Nanobody mutations at the surface of an ArsR-type helix-turn-helix protein

The starting design is a 113-residue nanobody that sits against a helix of its target, an HTH arsR-type domain-containing protein from Micrococcaceae. All structures and changes in binding described here come from computation, and none has been measured. Residues are numbered sequentially along each chain, without an antibody numbering scheme.

Target: MSTSILMNRTRSQILRFLIRSGPSTPGVLASGLQASRATVRRHLLVLESAGYIQALADERYSAHASLVECHLIDLAAQYSVQIPPTTALPLVQD

Starting nanobody: QVQLQESGGGLVQPGGSLRLSCAASGTTLSENNTGWYRQAPGKERELVASILDNGKTLYAESVEGRFTISRDNVKNTLYLQMNSLKPEDTAMYYCRDFNTRSWGQGTQVTVSS

The two are predicted to dock like this:
Amino acid sequence: MSTSILMNRTRSQILRFLIRSGPSTPGVLASGLQASRATVRRHLLVLESAGYIQALADERYSAHASLVECHLIDLAAQYSVQIPPTTALPLVQD
Amino acid sequence: QVQLQESGGGLVQPGGSLRLSCAASGTTLSENNTGWYRQAPGKERELVASILDNGKTLYAESVEGRFTISRDNVKNTLYLQMNSLKPEDTAMYYCRDFNTRSWGQGTQVTVSS
């Protein structure tokens, strides 16, 4: 699944909340993040559609914590130093 | 009432192809995030592919390049084209509308020689 989904602030906050507090309803998430239910539901749709969370039978959502951690590590690695070879401006030489 | 009905499952040889369909009523698939899950015996249900309301598609790593999710807005039907099938793809396949939180009843796919 695409790791860029994890770069959104609200989605990151939802995932952190679910990992720290356990399975939660959209209402609990909205209260805990001080966000509207509409905003929370919009981001829950994206997270579930990407496989980072799953819906439980009782309207709660739980995070796939190991998957989230793995993809955050992969995402962080993409931001680790990708220095072009040294002073690799186009070589202008004869 | 939202109803999702899967079809197109069956028995197929390794390397073969199947196309699954999910006909929807009571919801408009083109306006929603929708997807396919699968569940093999003794395993947890897993997301296989999804298509977002803006048309973006997402795939589980195990099926990327082999499966293609699409939808027909006129027929209000979600599809999963499954190519290069492997025994590991044997499972019950379910359609889900994420916006309405609806499930289909499933269609069996069996990949066996």

The nanobody's N33 in CDR1 hydrogen-bonds to target S49, and its S50 in CDR2 bonds to the backbone of the same residue. Binder L58 rests on target A50, while framework L47 touches target M1 and A50. From CDR3, R96 forms a salt bridge with target E48, F98 lies over target E48 and S49, and N99 meets target L45. Each mutant is made from, and compared with, the best design so far, called the parent.

S50D/N99K is predicted to weaken binding sharply, and the model cannot place the mutant reliably. A charged aspartate may be a poor substitute for the serine bonded to the backbone of target S49, and lysine brings a charge to hydrophobic target L45. Either could be responsible.

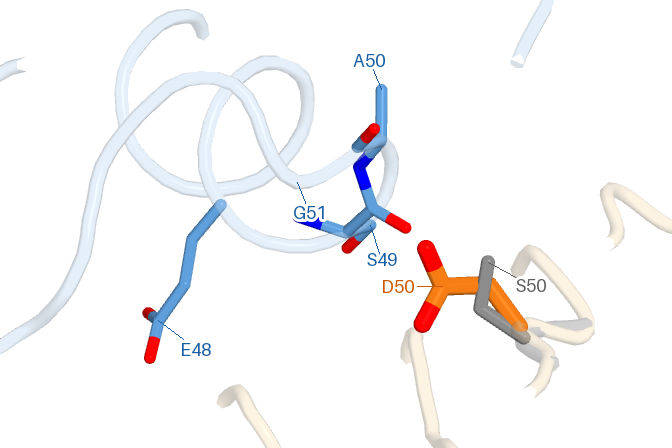
S50D laid onto the parent's pose near target E48, S49, A50 and G51, with the old side chain gray, the new one orange and target residues blue. The close-ups each come from a single predicted structure, whose polar contacts are dashed; the text goes by what most predictions agree on, which may be fewer bonds.

T34V/K56R/N99S is also much less likely to bind, by the model, and has no dependable pose. Binder T34 in CDR1 and K56 in CDR2 make no steady target contact in the parent. Suspicion therefore falls on the shorter serine, which may not reach target L45, although indirect effects of the other two remain possible.

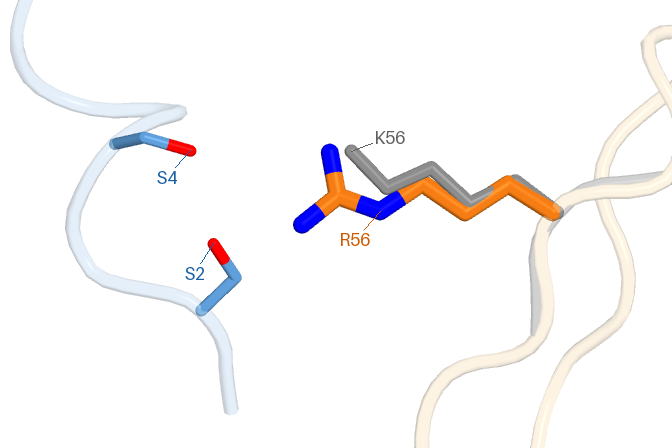
K56R on the parent's pose, with target S2 and S4.

R101Q reduces predicted binding and leaves the pose uncertain. This CDR3 arginine only grazes target E59 and Y61, so direct contacts explain little. Its charge may attract nearby acidic residues, or the side chain may support the loop.

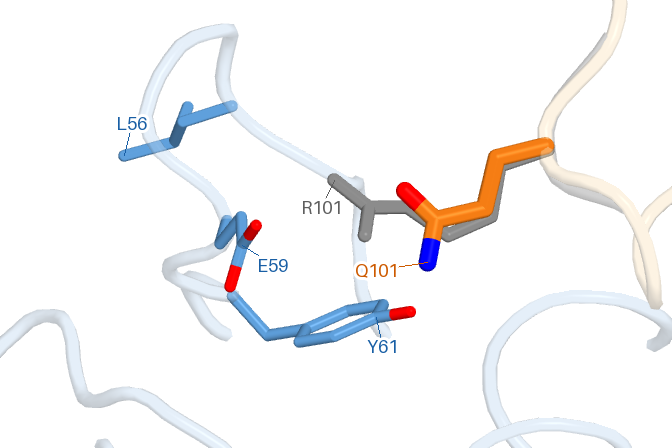
R101Q on the parent's pose, with target L56, E59 and Y61.

F98Y is computed to be strongly unfavorable, with no settled binding mode. The only addition is a hydroxyl on the ring that covers target E48 and S49. The fit may leave no room for it, or bury it without a hydrogen-bond partner.

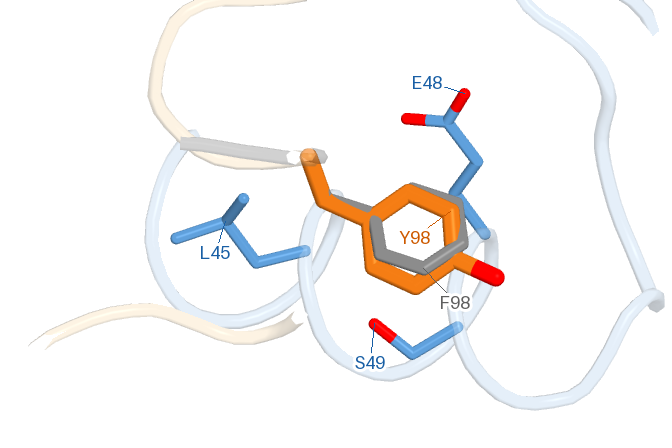
F98Y on the parent's pose, with target L45, E48 and S49.

With L58I, predicted binding is improved. Leucine touches target A50, whereas isoleucine reaches target M1 as well. Moving the branch closer to the backbone seems to suit this small hydrophobic patch. The mutant becomes the parent.

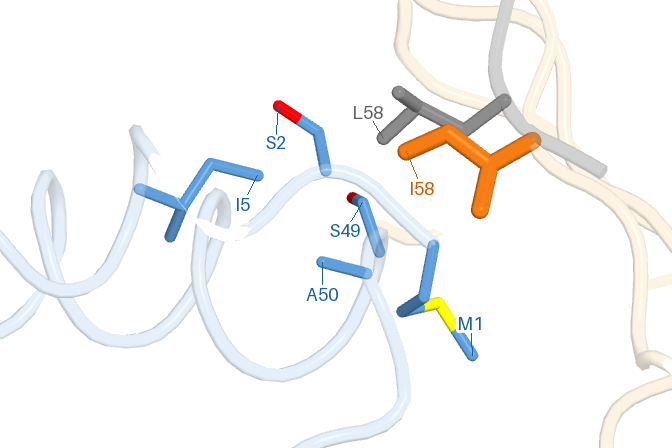
L58I beside target M1, S2, I5, S49 and A50.

T34V/I58Y leaves predicted binding about unchanged. The tyrosine keeps the contact with target A50 and trades M1 for S2 and I5, while binder L52 settles against target S49. Valine at binder position 34, like threonine, makes no steady contact. An aromatic ring evidently fits at position 58, but the pair offers no clear gain and the parent stays.

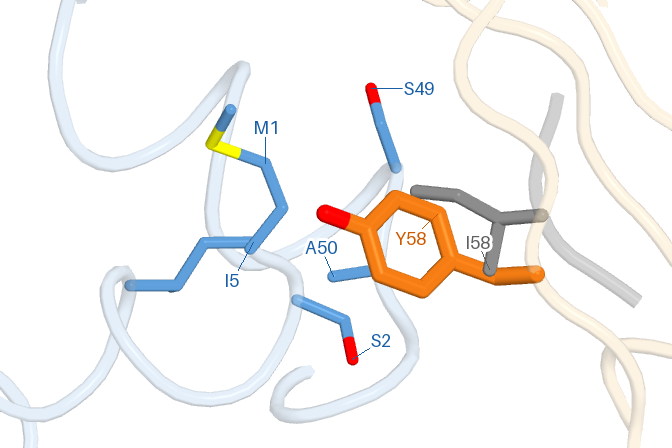
I58Y beside target M1, S2, I5, S49 and A50.

L52P/R96K greatly reduces predicted binding, and no reliable complex emerges. Lysine keeps the positive charge but lacks the reach and two-pronged hydrogen bonding that arginine can offer target E48. Proline replaces a leucine that only brushes target S49, yet it could distort CDR2. The two effects cannot be separated.

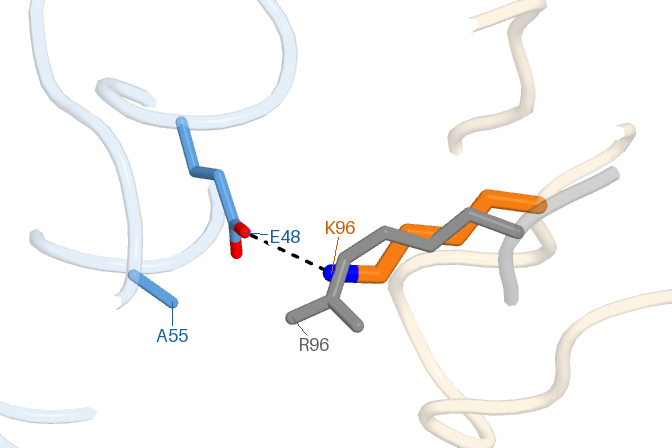
R96K with target E48 and A55.

F98G is predicted to weaken binding severely, leaving no trustworthy pose. In this parent the ring spans target L45, E48 and S49, and glycine removes that surface while probably loosening CDR3. Together with F98Y, this suggests a site closely matched to phenylalanine.

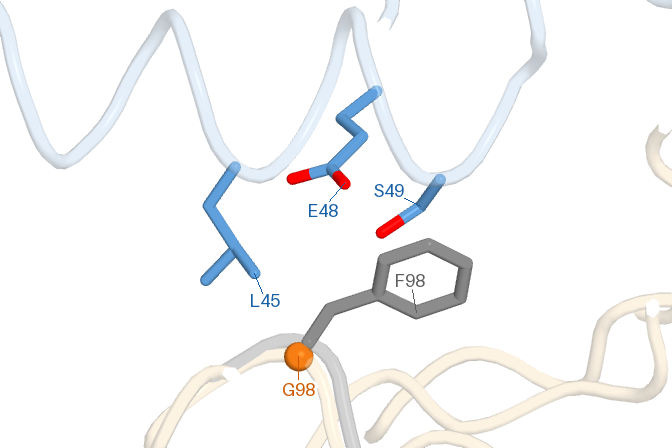
F98G on the parent's pose, with target L45, E48 and S49.

R96Q makes the nanobody far less likely to bind, by the model, and its placement becomes uncertain. Glutamine can donate hydrogen bonds but cannot form the salt bridge with target E48. As a lone mutation, it is good evidence that the arginine anchors the modelled complex.

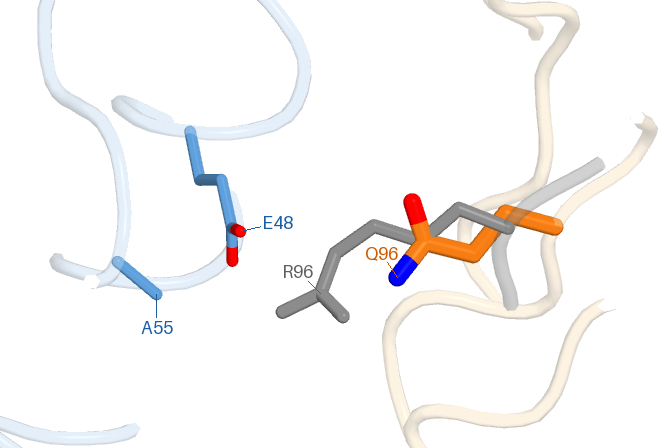
R96Q with target E48 and A55.

For I58V/R101Y, predicted binding falls steeply and the pose is unresolved. Valine shortens the side chain that touches target M1 and A50. Binder R101 lies near the like-charged target R41 in this parent, so replacing it might seem helpful, but any relief from repulsion is not enough to rescue the pair.

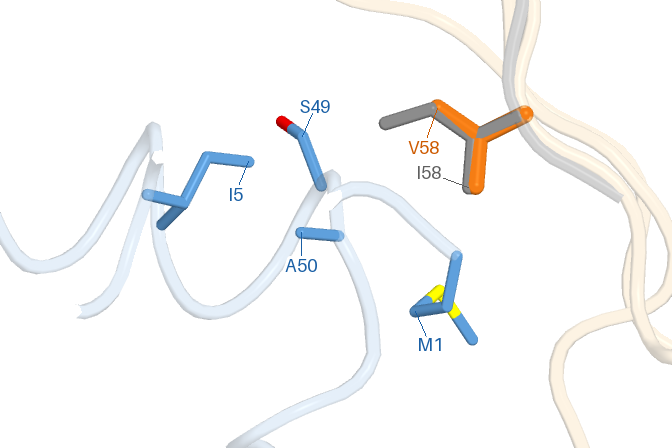
I58V on the parent's pose, with target M1, I5, S49 and A50.

L52R/F98L/R101L is computed to be highly unfavorable and yields no convincing pose. Leucine at binder position 98 stays hydrophobic but loses the flat face that covers the target helix. That is a plausible cause, confounded by a new charge near target S49 and the loss of the arginine near target R41.

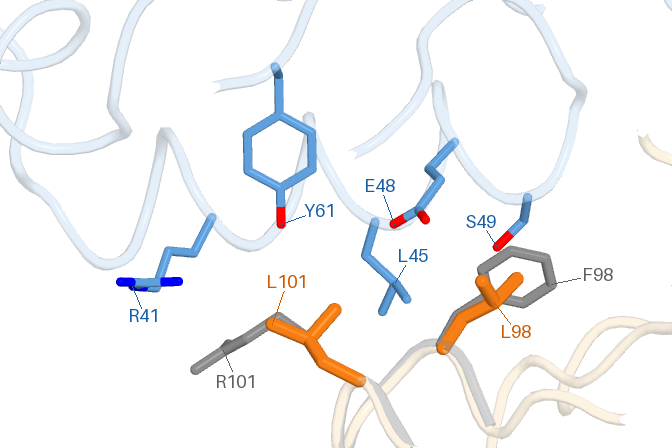
F98L and R101L on the parent's pose, with target R41, L45, E48, S49 and Y61.

L52Y/D53S/I58Y is predicted to strengthen binding. Where leucine only skimmed target S49, binder Y52 lies against it and hydrogen-bonds to the backbone of target A50. Binder Y58 now touches target A50 and G51 instead of M1 and A50, and position 53 still makes no steady contact.

The pose shifts as well, letting framework Y37 hydrogen-bond to target E48 and the backbone of target A55 while touching target Q54. The interface thus extends onto a strand beside the helix. Since I58Y brought no gain when paired with T34V, Y52 is an attractive explanation, but no mutant isolates it. All three mutations pass into the new parent.

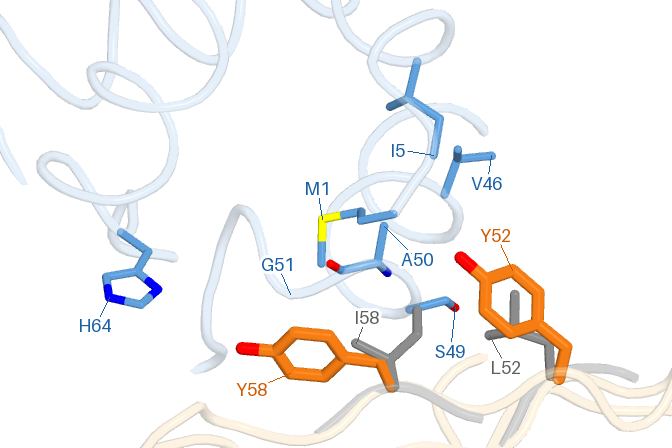
I58Y and L52Y, with the old binder laid onto the new pose, near target M1, I5, V46, S49, A50, G51 and H64.

With N33I/Y52L/R101L, predicted binding is much reduced and the model finds no firm placement. Isoleucine cannot make binder N33's hydrogen bond to target S49, and leucine cannot make Y52's to target A50. The contact of binder R101 with target R41 is altered too, so there are several possible causes.

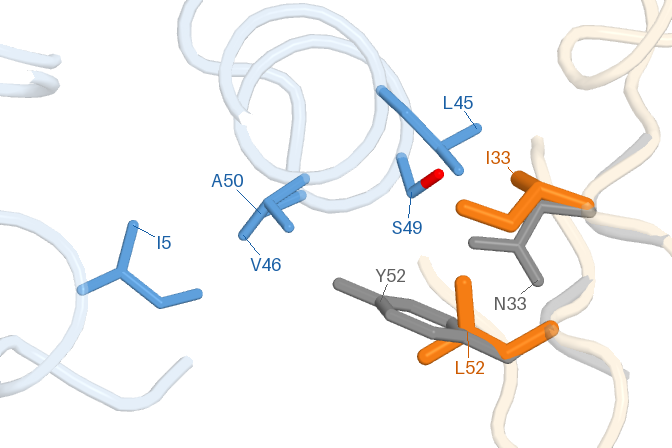
Y52L and N33I on the parent's pose, with target I5, L45, V46, S49 and A50.

Y52N/Y58F is much less likely to bind, by the model, with no reliable pose to inspect. Asparagine is polar but probably too short to cover target S49 and reach the backbone of A50. Phenylalanine keeps a ring for target A50 and G51, making it the milder change chemically, though it is not tested alone.

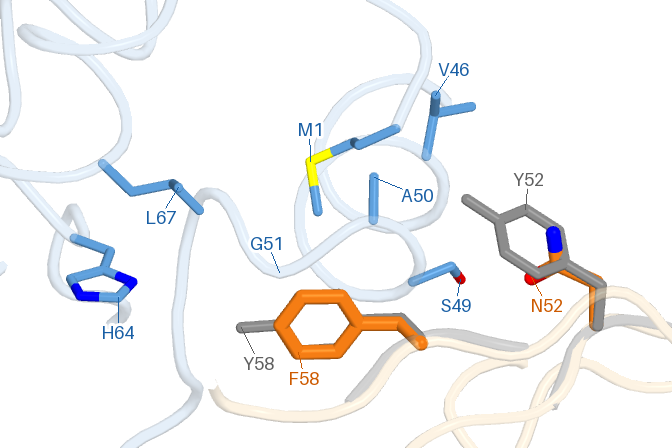
Y58F and Y52N on the parent's pose, with target M1, V46, S49, A50, G51, H64 and L67.

Y52L/N99T is predicted to weaken binding greatly, and the pose is again undetermined. Leucine served at binder position 52 in earlier parents, but the shifted arrangement may depend on the tyrosine's bond to target A50. Threonine also puts a shorter, branched side chain against target L45.

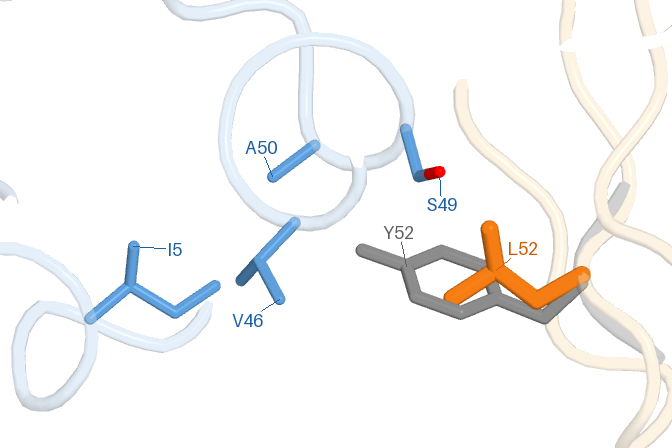
Y52L on the parent's pose, with target I5, V46, S49 and A50.

T28I/E31K is computed to be favorable. Neither CDR1 position makes a steady target contact before or after, so the contacts do not explain the gain. Reversing a charge could alter longer-range electrostatics, and either mutation could change the loop's shape. Both are carried forward.

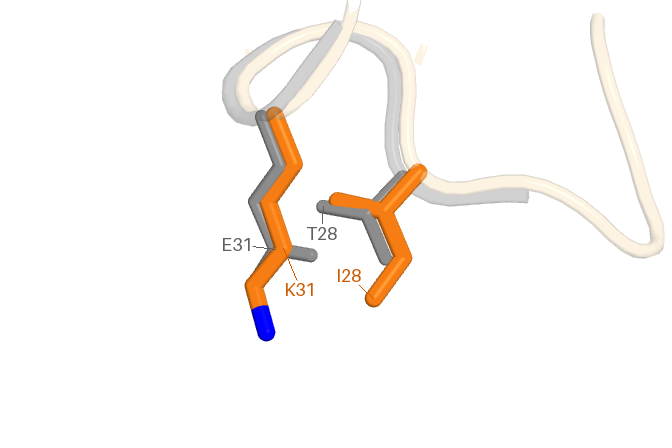
T28I and E31K, with no target residue close enough to be drawn.

F98G/R101F lowers predicted binding drastically and gives no credible pose. The ring over target E48 and S49 is removed, and a new one replaces the arginine beside target R41. It evidently does not compensate, which fits the earlier result for F98G alone.

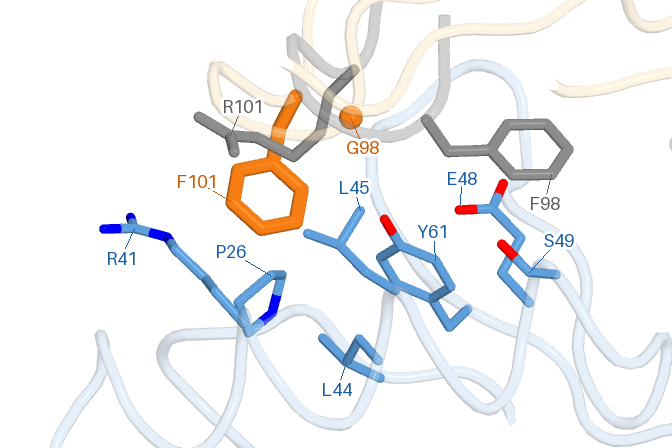
R101F and F98G with target P26, R41, L44, L45, E48, S49 and Y61.

N33T/Y52F is computed to be very unfavorable, and the model cannot settle on a complex. Threonine may fall short of the hydrogen bond to target S49, and phenylalanine lacks the hydroxyl that presumably bonds to the backbone of target A50. These conservative changes both disturb polar contacts at the end of the helix.

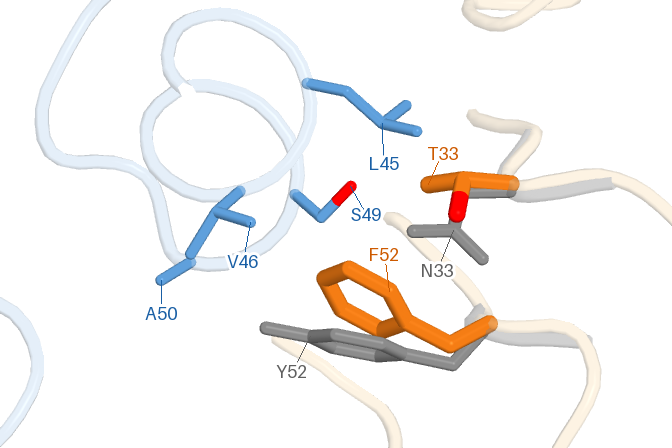
Y52F and N33T on the parent's pose, with target L45, V46, S49 and A50.

Under Y52N/N99L/R101S, predicted binding drops a long way and no pose is well supported. Leucine could in principle suit target L45, but it arrives with the loss of the ring over target S49 and the arginine against target R41, so its own effect is unknown.

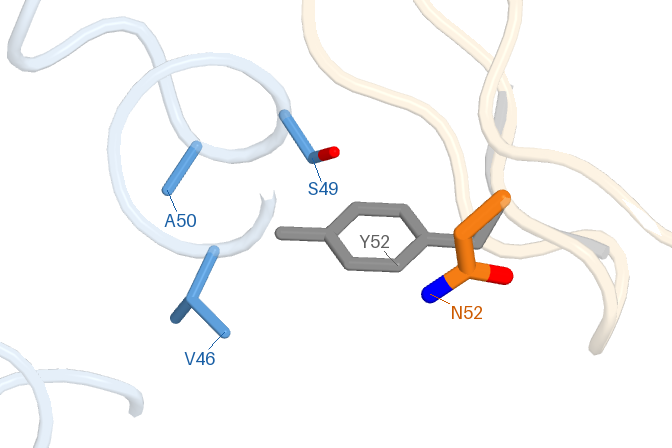
Y52N on the parent's pose, with target V46, S49 and A50.

The best design overall carries T28I/E31K/L52Y/D53S/L58Y. Its predicted binding is far better than that of the start, and its interface is modelled with confidence.

Final nanobody: QVQLQESGGGLVQPGGSLRLSCAASGTILSKNNTGWYRQAPGKERELVASIYSNGKTYYAESVEGRFTISRDNVKNTLYLQMNSLKPEDTAMYYCRDFNTRSWGQGTQVTVSS

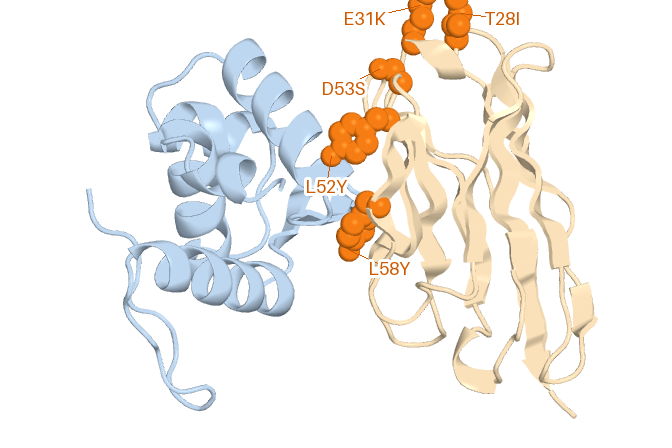
The final complex, with the target pale blue, the binder pale orange and the side chains that differ from the start as orange spheres.

The predictions favor a binder that grips the target helix around E48, S49 and A50. Target E48 calls for arginine at binder position 96, which in the final design also hydrogen-bonds to target Y61, and for phenylalanine at 98. Target S49 and the adjoining backbone take hydrogen bonds from binder N33, S50 and Y52, while binder N99 meets target L45, although none of these four is tested alone. Position 58 accepts a bulky side chain over target A50, either isoleucine or, in the final pose, tyrosine. The framework completes the interface, with binder Y37, E44, R45, L47 and W103 along target Q54 to A57.

The changes to avoid, by the model, are neutralizing binder R96 and removing or hydroxylating the ring of F98. Binder R101 is also best kept despite its closeness to target R41, since every mutant that replaces it has reduced predicted binding. The computed gains come from mutations in CDR2 and the noncontacting part of CDR1, with CDR3 left intact.